# Point mutations in a minibinder for an MmcQ-like protein

The target is an MmcQ-like protein from Aeromicrobium: MTDVHAVCLALPGASLTFPFGEETAVFKVGGKVFAITAAESPTHVTLKAEPEEVTGLVDTYESVARGYHMNKKHWITVQVDGALPAGLVEELVEDSYDLVVDNLPARDRP

The starting minibinder: NSGLTLEQRYRRFRDNFRDAMDFLRDELHRDDDPEARREYFELRDEQIRRVDREFPRYAGAFRALADRFRNP

Computed backbone of the complex, before any changes:
């Protein structure tokens, strides 16, 4: 079982915020969001992805859906229930983080 | 209930609101998405109603802040 909070917080410059209230954890780098999940006992995590990757992931994995309450072109929601291949959740978190960092101004990058 | 004053609880709420609205607005500017637009206005309206119920002393100040987000 992937510890989503730990994976997110291990990334350089990651910070935890609660803009939607204390039940929803929002992880940021350089002031921009890369992951959204429950503050306690998360069952899923919402992550940024390239539009072309979003379609492929959703079509390939039942545990991956287009982002809940998010721009469905750029976000996915991933179930963290152990049904996905080992390491995939961690990889998708890192991919989201990298996407966000790559679009930050150089001065805001970790 | 956490030991925070009413003002401290309101300021935390206000700052979280601003952060959430900024995030949703950035998503709309990247790609005009009907669901993201709906979430933007639903959050704004819901939080105005919540201030009226939970922080009535600050309702005027909060409406002035929320009015800055009337057009994403």
């Amino acid at each position: 079982m992937t510890d989503v909070h730990a994976v997110c917080l291990a990334l350089p410059g990651a910070s935890l915020t609660f803009p939607f209230g204390e039940e929803t954890a929002v992880f940021k780098v350089g002031g921009k969001v890369f992951a959204i999940t429950a503050a306690e006992s998360p069952t899923h995590v919402t992550l940024k992805a390239e539009p072309e990757e979003v379609t492929g992931l959703v079509d390939t994995y039942e545990s991956v859906a287009r982002g809940y309450h998010m721009n469905k072109k750029h976000w996915i929601t991933v179930q963290v229930d152990g049904a996905l291949p080992a390491g995939l959740v961690e990889e998708l978190v890192e991919d989201s983080y990298d996407l966000v960092v790559d679009n930050l101004p150089a001065r805001d990058r970790p | 209930n956490s030991g925070l004053t009413l003002e401290q609880r309101y300021r935390r709420f206000r700052d979280n609101f601003r952060d959430a609205m900024d995030f949703l607005r950035d998503e709309l500017h990247r790609d005009d998405d009907p669901e993201a637009r709906r979430e933007y206005f639903e959050l704004r309206d819901e939080q105005i109603r919540r201030v009226d119920r939970e922080f009535p002393r600050y309702a005027g100040a909060f409406r002035a802040l929320a009015d800055r987000f009337r057009n994403p």

All structures and binding effects described here are computed predictions, not measurements.

Trial 1. Benchmarked against the starting design, a binder with tyrosine in place of Asp19 ranks lower for predicted binding. The aspartate, on helix 1, rests against the target's Pro19. The variant cannot be placed on the target with confidence, so there are no new contacts to explain the drop.

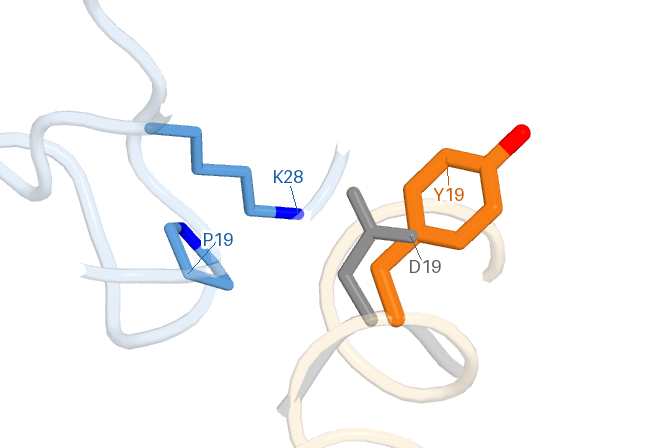
Tyrosine (orange) in place of Asp19 (gray), overlaid on the starting pose, with target Pro19 and Lys28 in blue. In every panel, a dashed line is a polar contact in that particular model; some don't hold up in repeat predictions, and the text doesn't count them.

Trial 2. The verdict on histidine in place of Asp19's helix 1 neighbor Asn16 is reduced predicted binding. The asparagine hydrogen-bonds to the backbone of target Phe18 and lies against that residue and Pro19. With histidine, the binder's position becomes uncertain, perhaps because the ring fits poorly beside this target loop.

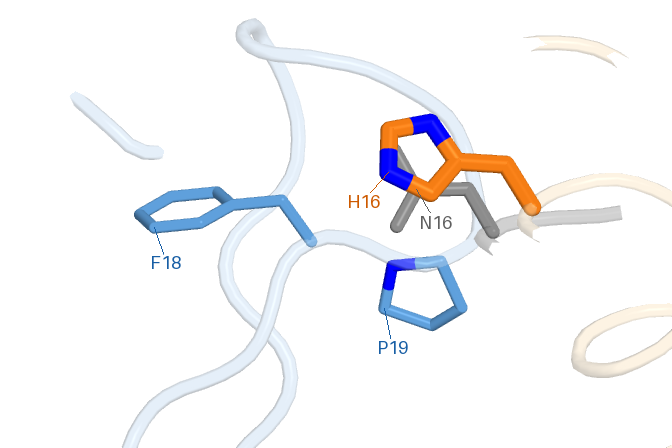
Histidine in place of Asn16, beside target Phe18 and Pro19.

Trial 3. Modelled binding with valine in place of Glu35 holds. This helix 2 glutamate touches target His69, hydrogen-bonds to its backbone and forms a salt bridge with target Lys72. Valine makes no lasting contact, which suggests those interactions are dispensable.

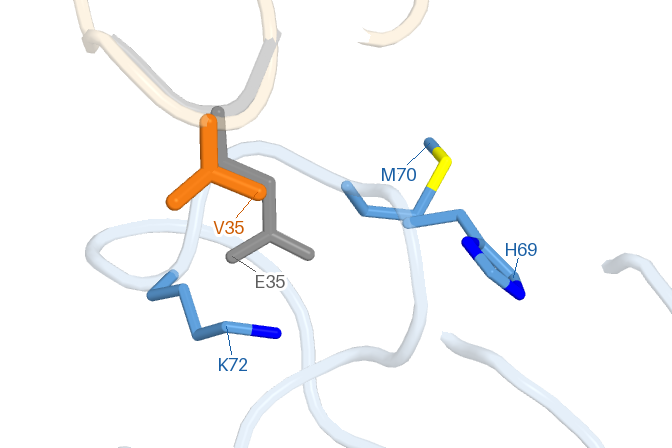
Valine in place of Glu35, with target His69, Met70 and Lys72.

Trial 4. The loop after the binder's first helix gets glutamate in place of Asp33, and the predicted outcome is little change. Aspartate only grazes target Met70, Asn71 and Lys72. The longer glutamate settles against Lys72, with no evident benefit.

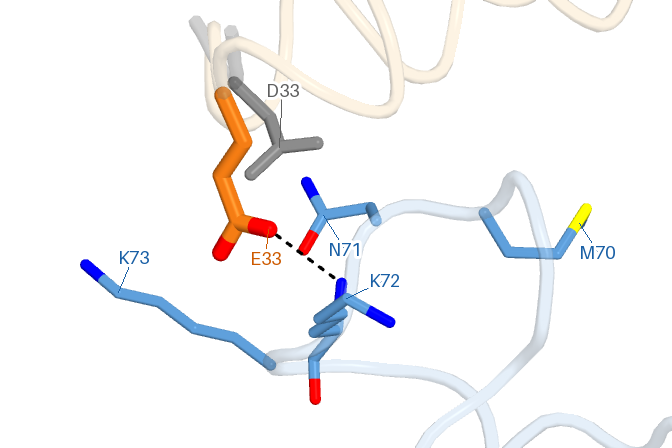
Glutamate in place of Asp33, near the target loop from Met70 to Lys73.

Trial 5. Leucine in place of Asn16 is predicted to weaken binding. Its side chain cannot make asparagine's hydrogen bond to the backbone of target Phe18. No reliable pose emerges, however, so the cause remains open.

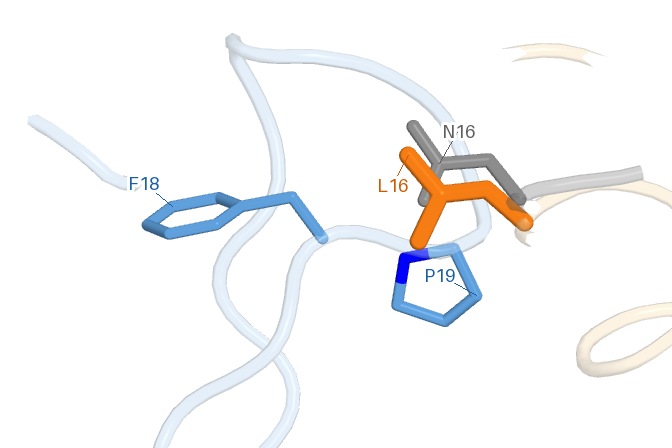
Leucine in place of Asn16, with target Phe18 and Pro19.

Trial 6. For leucine in place of Ala20, the computed call is weaker binding than the current lead, still the starting design. This helix 1 alanine tucks against target Pro19 and Phe20. The variant has no dependable placement, possibly because the space suits a smaller side chain.

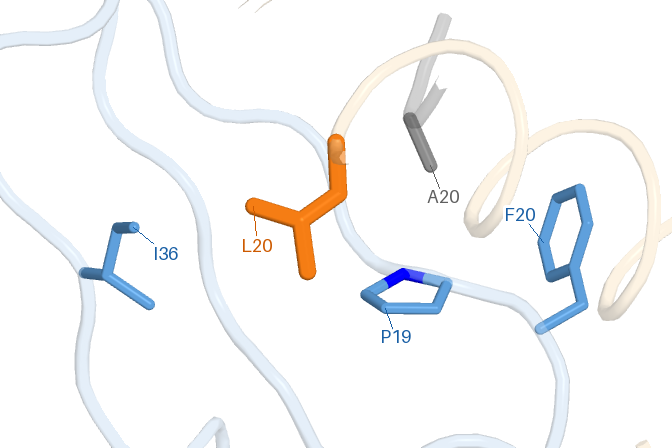
Leucine in place of Ala20, with target Pro19, Phe20 and Ile36.

Trial 7. Compared with the current lead, alanine in place of Ile48 ranks about equally for predicted binding. Neither side chain at this helix 2 position keeps contact with the target. A salt bridge appears elsewhere, between binder Asp31 and target Lys73, but the mutation is not kept.

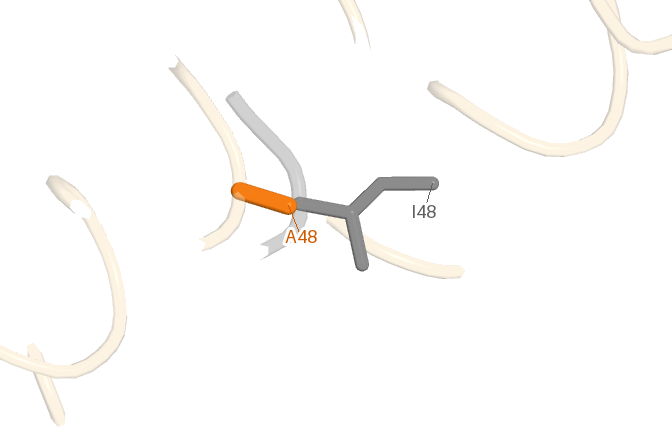
Alanine in place of Ile48, with no target residue near enough to draw.

Trial 8. The verdict on phenylalanine in place of Glu39 is greatly improved predicted binding. The glutamate, on helix 2, touches and hydrogen-bonds to target His69. Phenylalanine gives up the bond but lies against both His69 and Phe20, and covering those target rings probably explains the gain. Elsewhere, binder Ala36 meets target Met70, binder Glu35 leans on target Lys72, and binder Asp31 pairs with target Lys73, while binder Asp26 loses its salt bridge to target Lys32. This variant becomes the current lead.

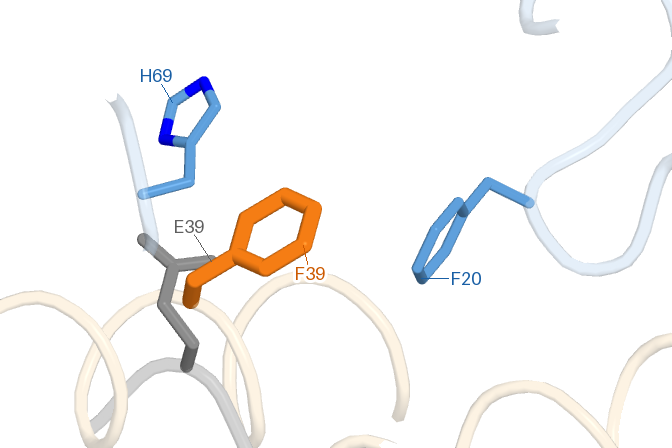
Phenylalanine in place of Glu39, with target Phe20 and His69.

Trial 9. Predicted binding with proline in place of Asp31 worsens sharply. In the current lead, this loop aspartate makes a backbone hydrogen bond to the target's Asn71, a hydrogen bond to its His74 and a salt bridge to its Lys73. Proline, with no charge or backbone NH, keeps none of these and may also distort the loop.

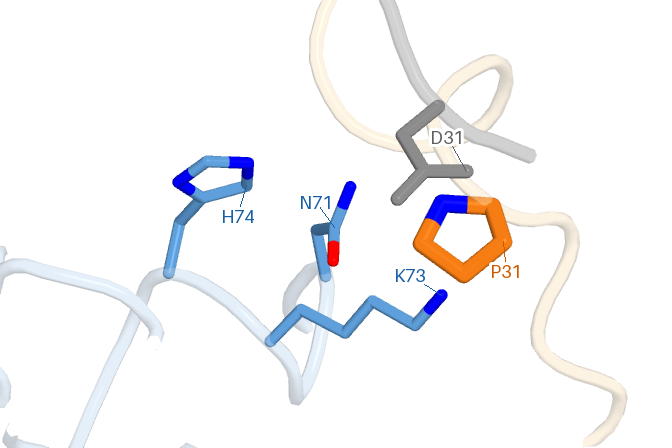
Proline in place of Asp31, with target Asn71, Lys73 and His74.

Trial 10. Glutamate goes in place of Asp33 again, now alongside binder Phe39, and the predicted outcome is a decline. Its contact shifts from target Asn71 to Lys72, while binder Asp31 loses its bonds to target Asn71 and Lys73. A mutation that was neutral earlier may now cost something because it disturbs its neighbor's contacts.

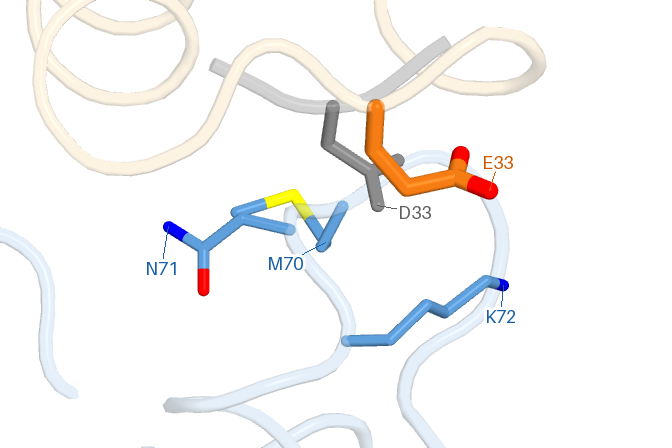
Glutamate in place of Asp33, with target Met70, Asn71 and Lys72.

Trial 11. Leucine in place of Glu27 is expected to weaken binding greatly. The helix 1 glutamate rests on target Trp75 and hydrogen-bonds to it. Leucine touches target Met70, Asn71 and Trp75 but cannot form that bond, and binder Asp31 again loses its bonds to Asn71 and Lys73. Extra nonpolar contact seems a poor substitute for this polar network.

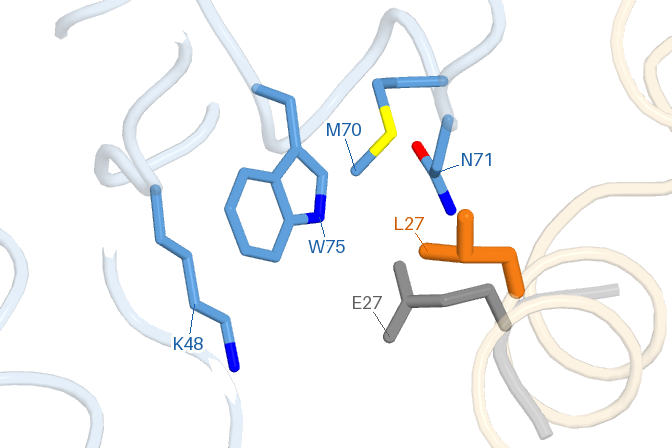
Leucine in place of Glu27, with target Lys48, Met70, Asn71 and Trp75.

Trial 12. For leucine in place of Ala20, retried in the current lead, the computed call is weakened binding. Leucine keeps alanine's contacts with target Pro19 and Phe20. That Phe20 now meets binder Phe13 and Phe17 but loses binder Phe23, suggesting that the added bulk upsets the central packing.

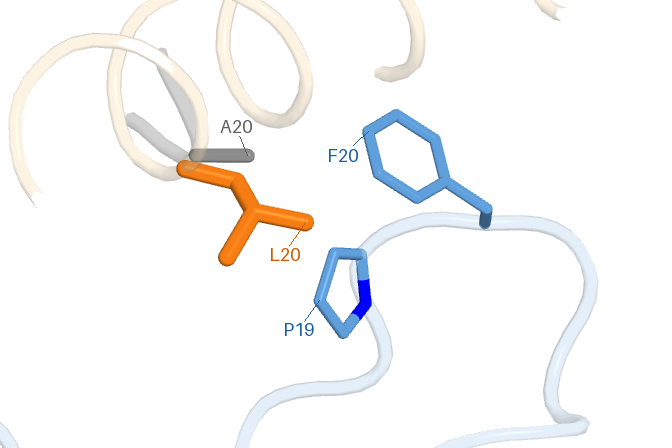
Leucine in place of Ala20, beside target Pro19 and Phe20.

Trial 13. Benchmarked against the current lead, leucine in place of Asn16 ranks about equally for predicted binding. It stays against target Pro19 but gives up the hydrogen bond to target Phe18, and binder Asp31 loses bonds too. New hydrogen bonds between binder Glu27 and target Asn71 may compensate, so asparagine's value appears to depend on context. The lead retains Asn16.

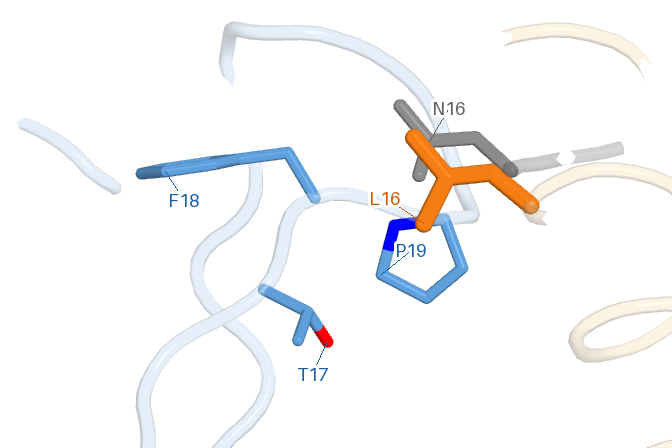
Leucine in place of Asn16, with target Thr17, Phe18 and Pro19.

Trial 14. The verdict on threonine in place of Phe39 is much reduced predicted binding. Threonine hydrogen-bonds to the backbone of target His69, but the ring's packing against target Phe20 and His69 is gone. Both polar residues seen here make a hydrogen bond and trail phenylalanine, so covering the rings probably matters more.

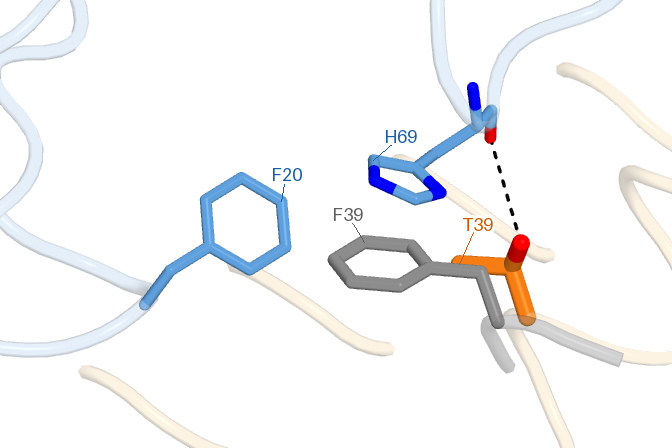
Threonine in place of Phe39, with target Phe20 and His69.

Trial 15. Modelled binding with tyrosine in place of Asp33 worsens greatly. The aspartate sits against target Asn71, whereas the variant finds no convincing pose. A large ring may be hard to fit where the two loops meet.

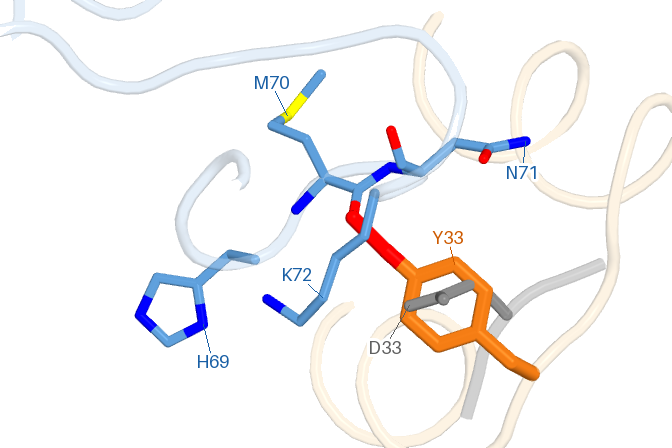
Tyrosine in place of Asp33, near the target loop from His69 to Lys72.

Trial 16. The binder takes proline in place of Arg30, and the predicted outcome is a steep decline. The arginine ends helix 1 near target Lys48, so removing its like charge might look helpful. The variant cannot be reliably placed, and a plausible reason is that proline disrupts the helix end and the adjoining loop.

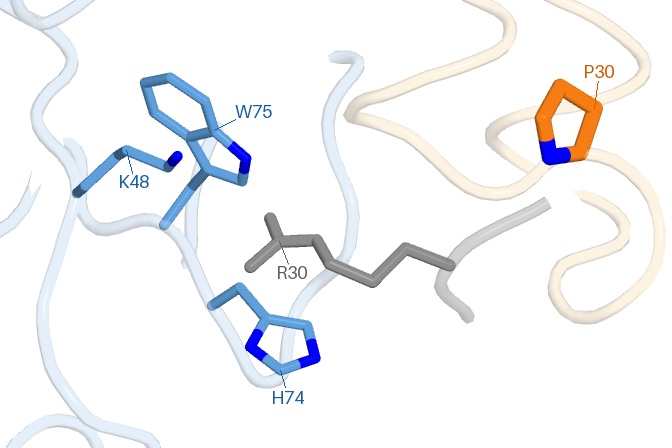
Proline in place of Arg30, overlaid on the current lead's pose, with target Lys48, His74 and Trp75.

Trial 17. Valine in place of Phe23 is predicted to weaken binding severely. From helix 1, phenylalanine reaches a hydrophobic patch formed by target Phe20, Val33, Ile36, Met70 and Trp75. Valine only brushes Val33 and Met70. Although nonpolar, it is apparently too short to fill the space.

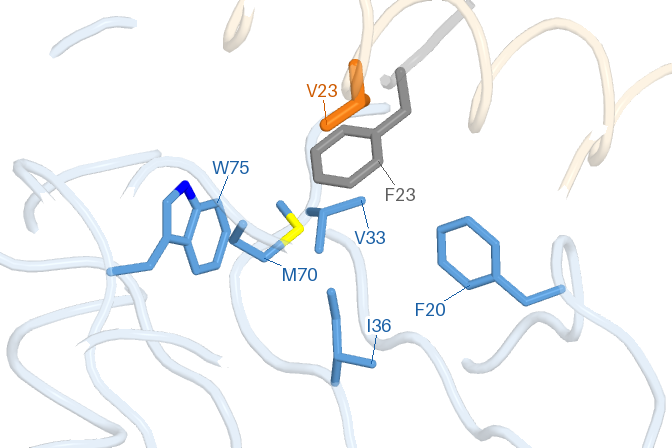
Valine in place of Phe23, with target Phe20, Val33, Ile36, Met70 and Trp75.

Trial 18. For glutamate in place of Asp19, the computed call is improved binding. In the current lead, aspartate touches target Pro19 and forms a salt bridge with target Lys28. Glutamate keeps both and also hydrogen-bonds to target Thr17, probably thanks to the reach of its extra methylene group. The mutation joins Phe39 in the lead.

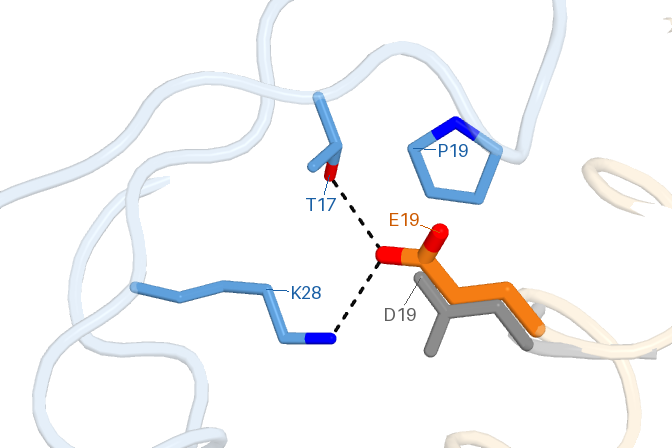
Glutamate in place of Asp19, with target Thr17, Pro19 and Lys28.

Trial 19. Set against the current lead, phenylalanine in place of Leu43 ranks higher for predicted binding and is kept. Both side chains reach from helix 2 to target Phe20, and binder Asp33 and Glu35 lose some contacts, so the contacts alone do not explain the gain. One aromatic ring may simply fit better against another.

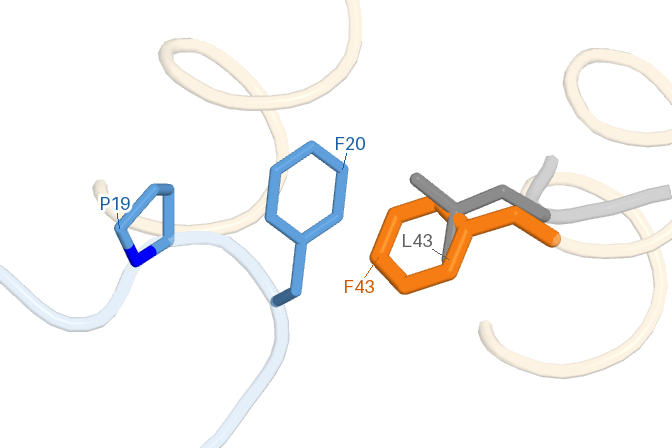
Phenylalanine in place of Leu43, with target Pro19 and Phe20.

The best design overall carries Glu19, Phe39 and Phe43. Its interface is confidently modelled, and it ranks far above the start for predicted binding.

The final sequence: NSGLTLEQRYRRFRDNFREAMDFLRDELHRDDDPEARRFYFEFRDEQIRRVDREFPRYAGAFRALADRFRNP

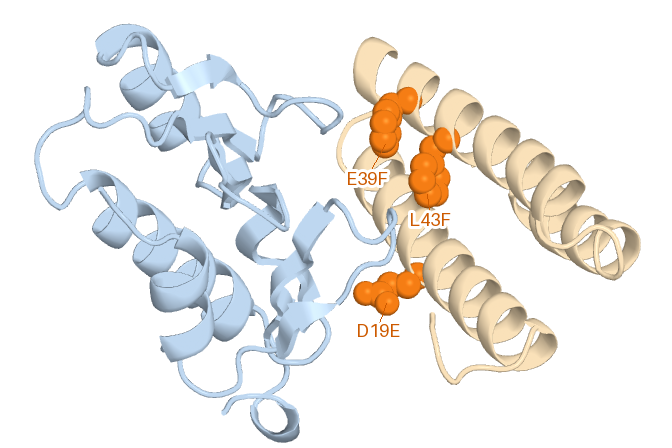
The final complex, with the target in pale blue, the binder in pale orange and the mutated side chains Glu19, Phe39 and Phe43 as orange spheres.

For this target, the predictions favor an aromatic core around its Phe20. Binder Phe23 fills the patch extending to target Val33, Ile36, Met70 and Trp75, binder Phe39 spans target Phe20 and His69, and binder Phe43 adds another ring. Beside them, binder position 20 does better with a small alanine than with leucine.

Around that core, they favor acidic side chains of the right length: binder Glu19 for target Thr17 and Lys28, binder Glu27 for target Asn71 and Trp75, and binder Asp31 against target Asn71 and Lys73. Asparagine is a sound choice at binder position 16, though leucine can match it in some contexts. Binder positions 35 and 48 tolerate the mutations tried.

In the binder, the predictions argue against shrinking Phe23, a polar residue at 39, trading Glu27's hydrogen bonds for nonpolar contact, added bulk at 20 or 33, rings at 16 or 19, and proline at 30 or 31.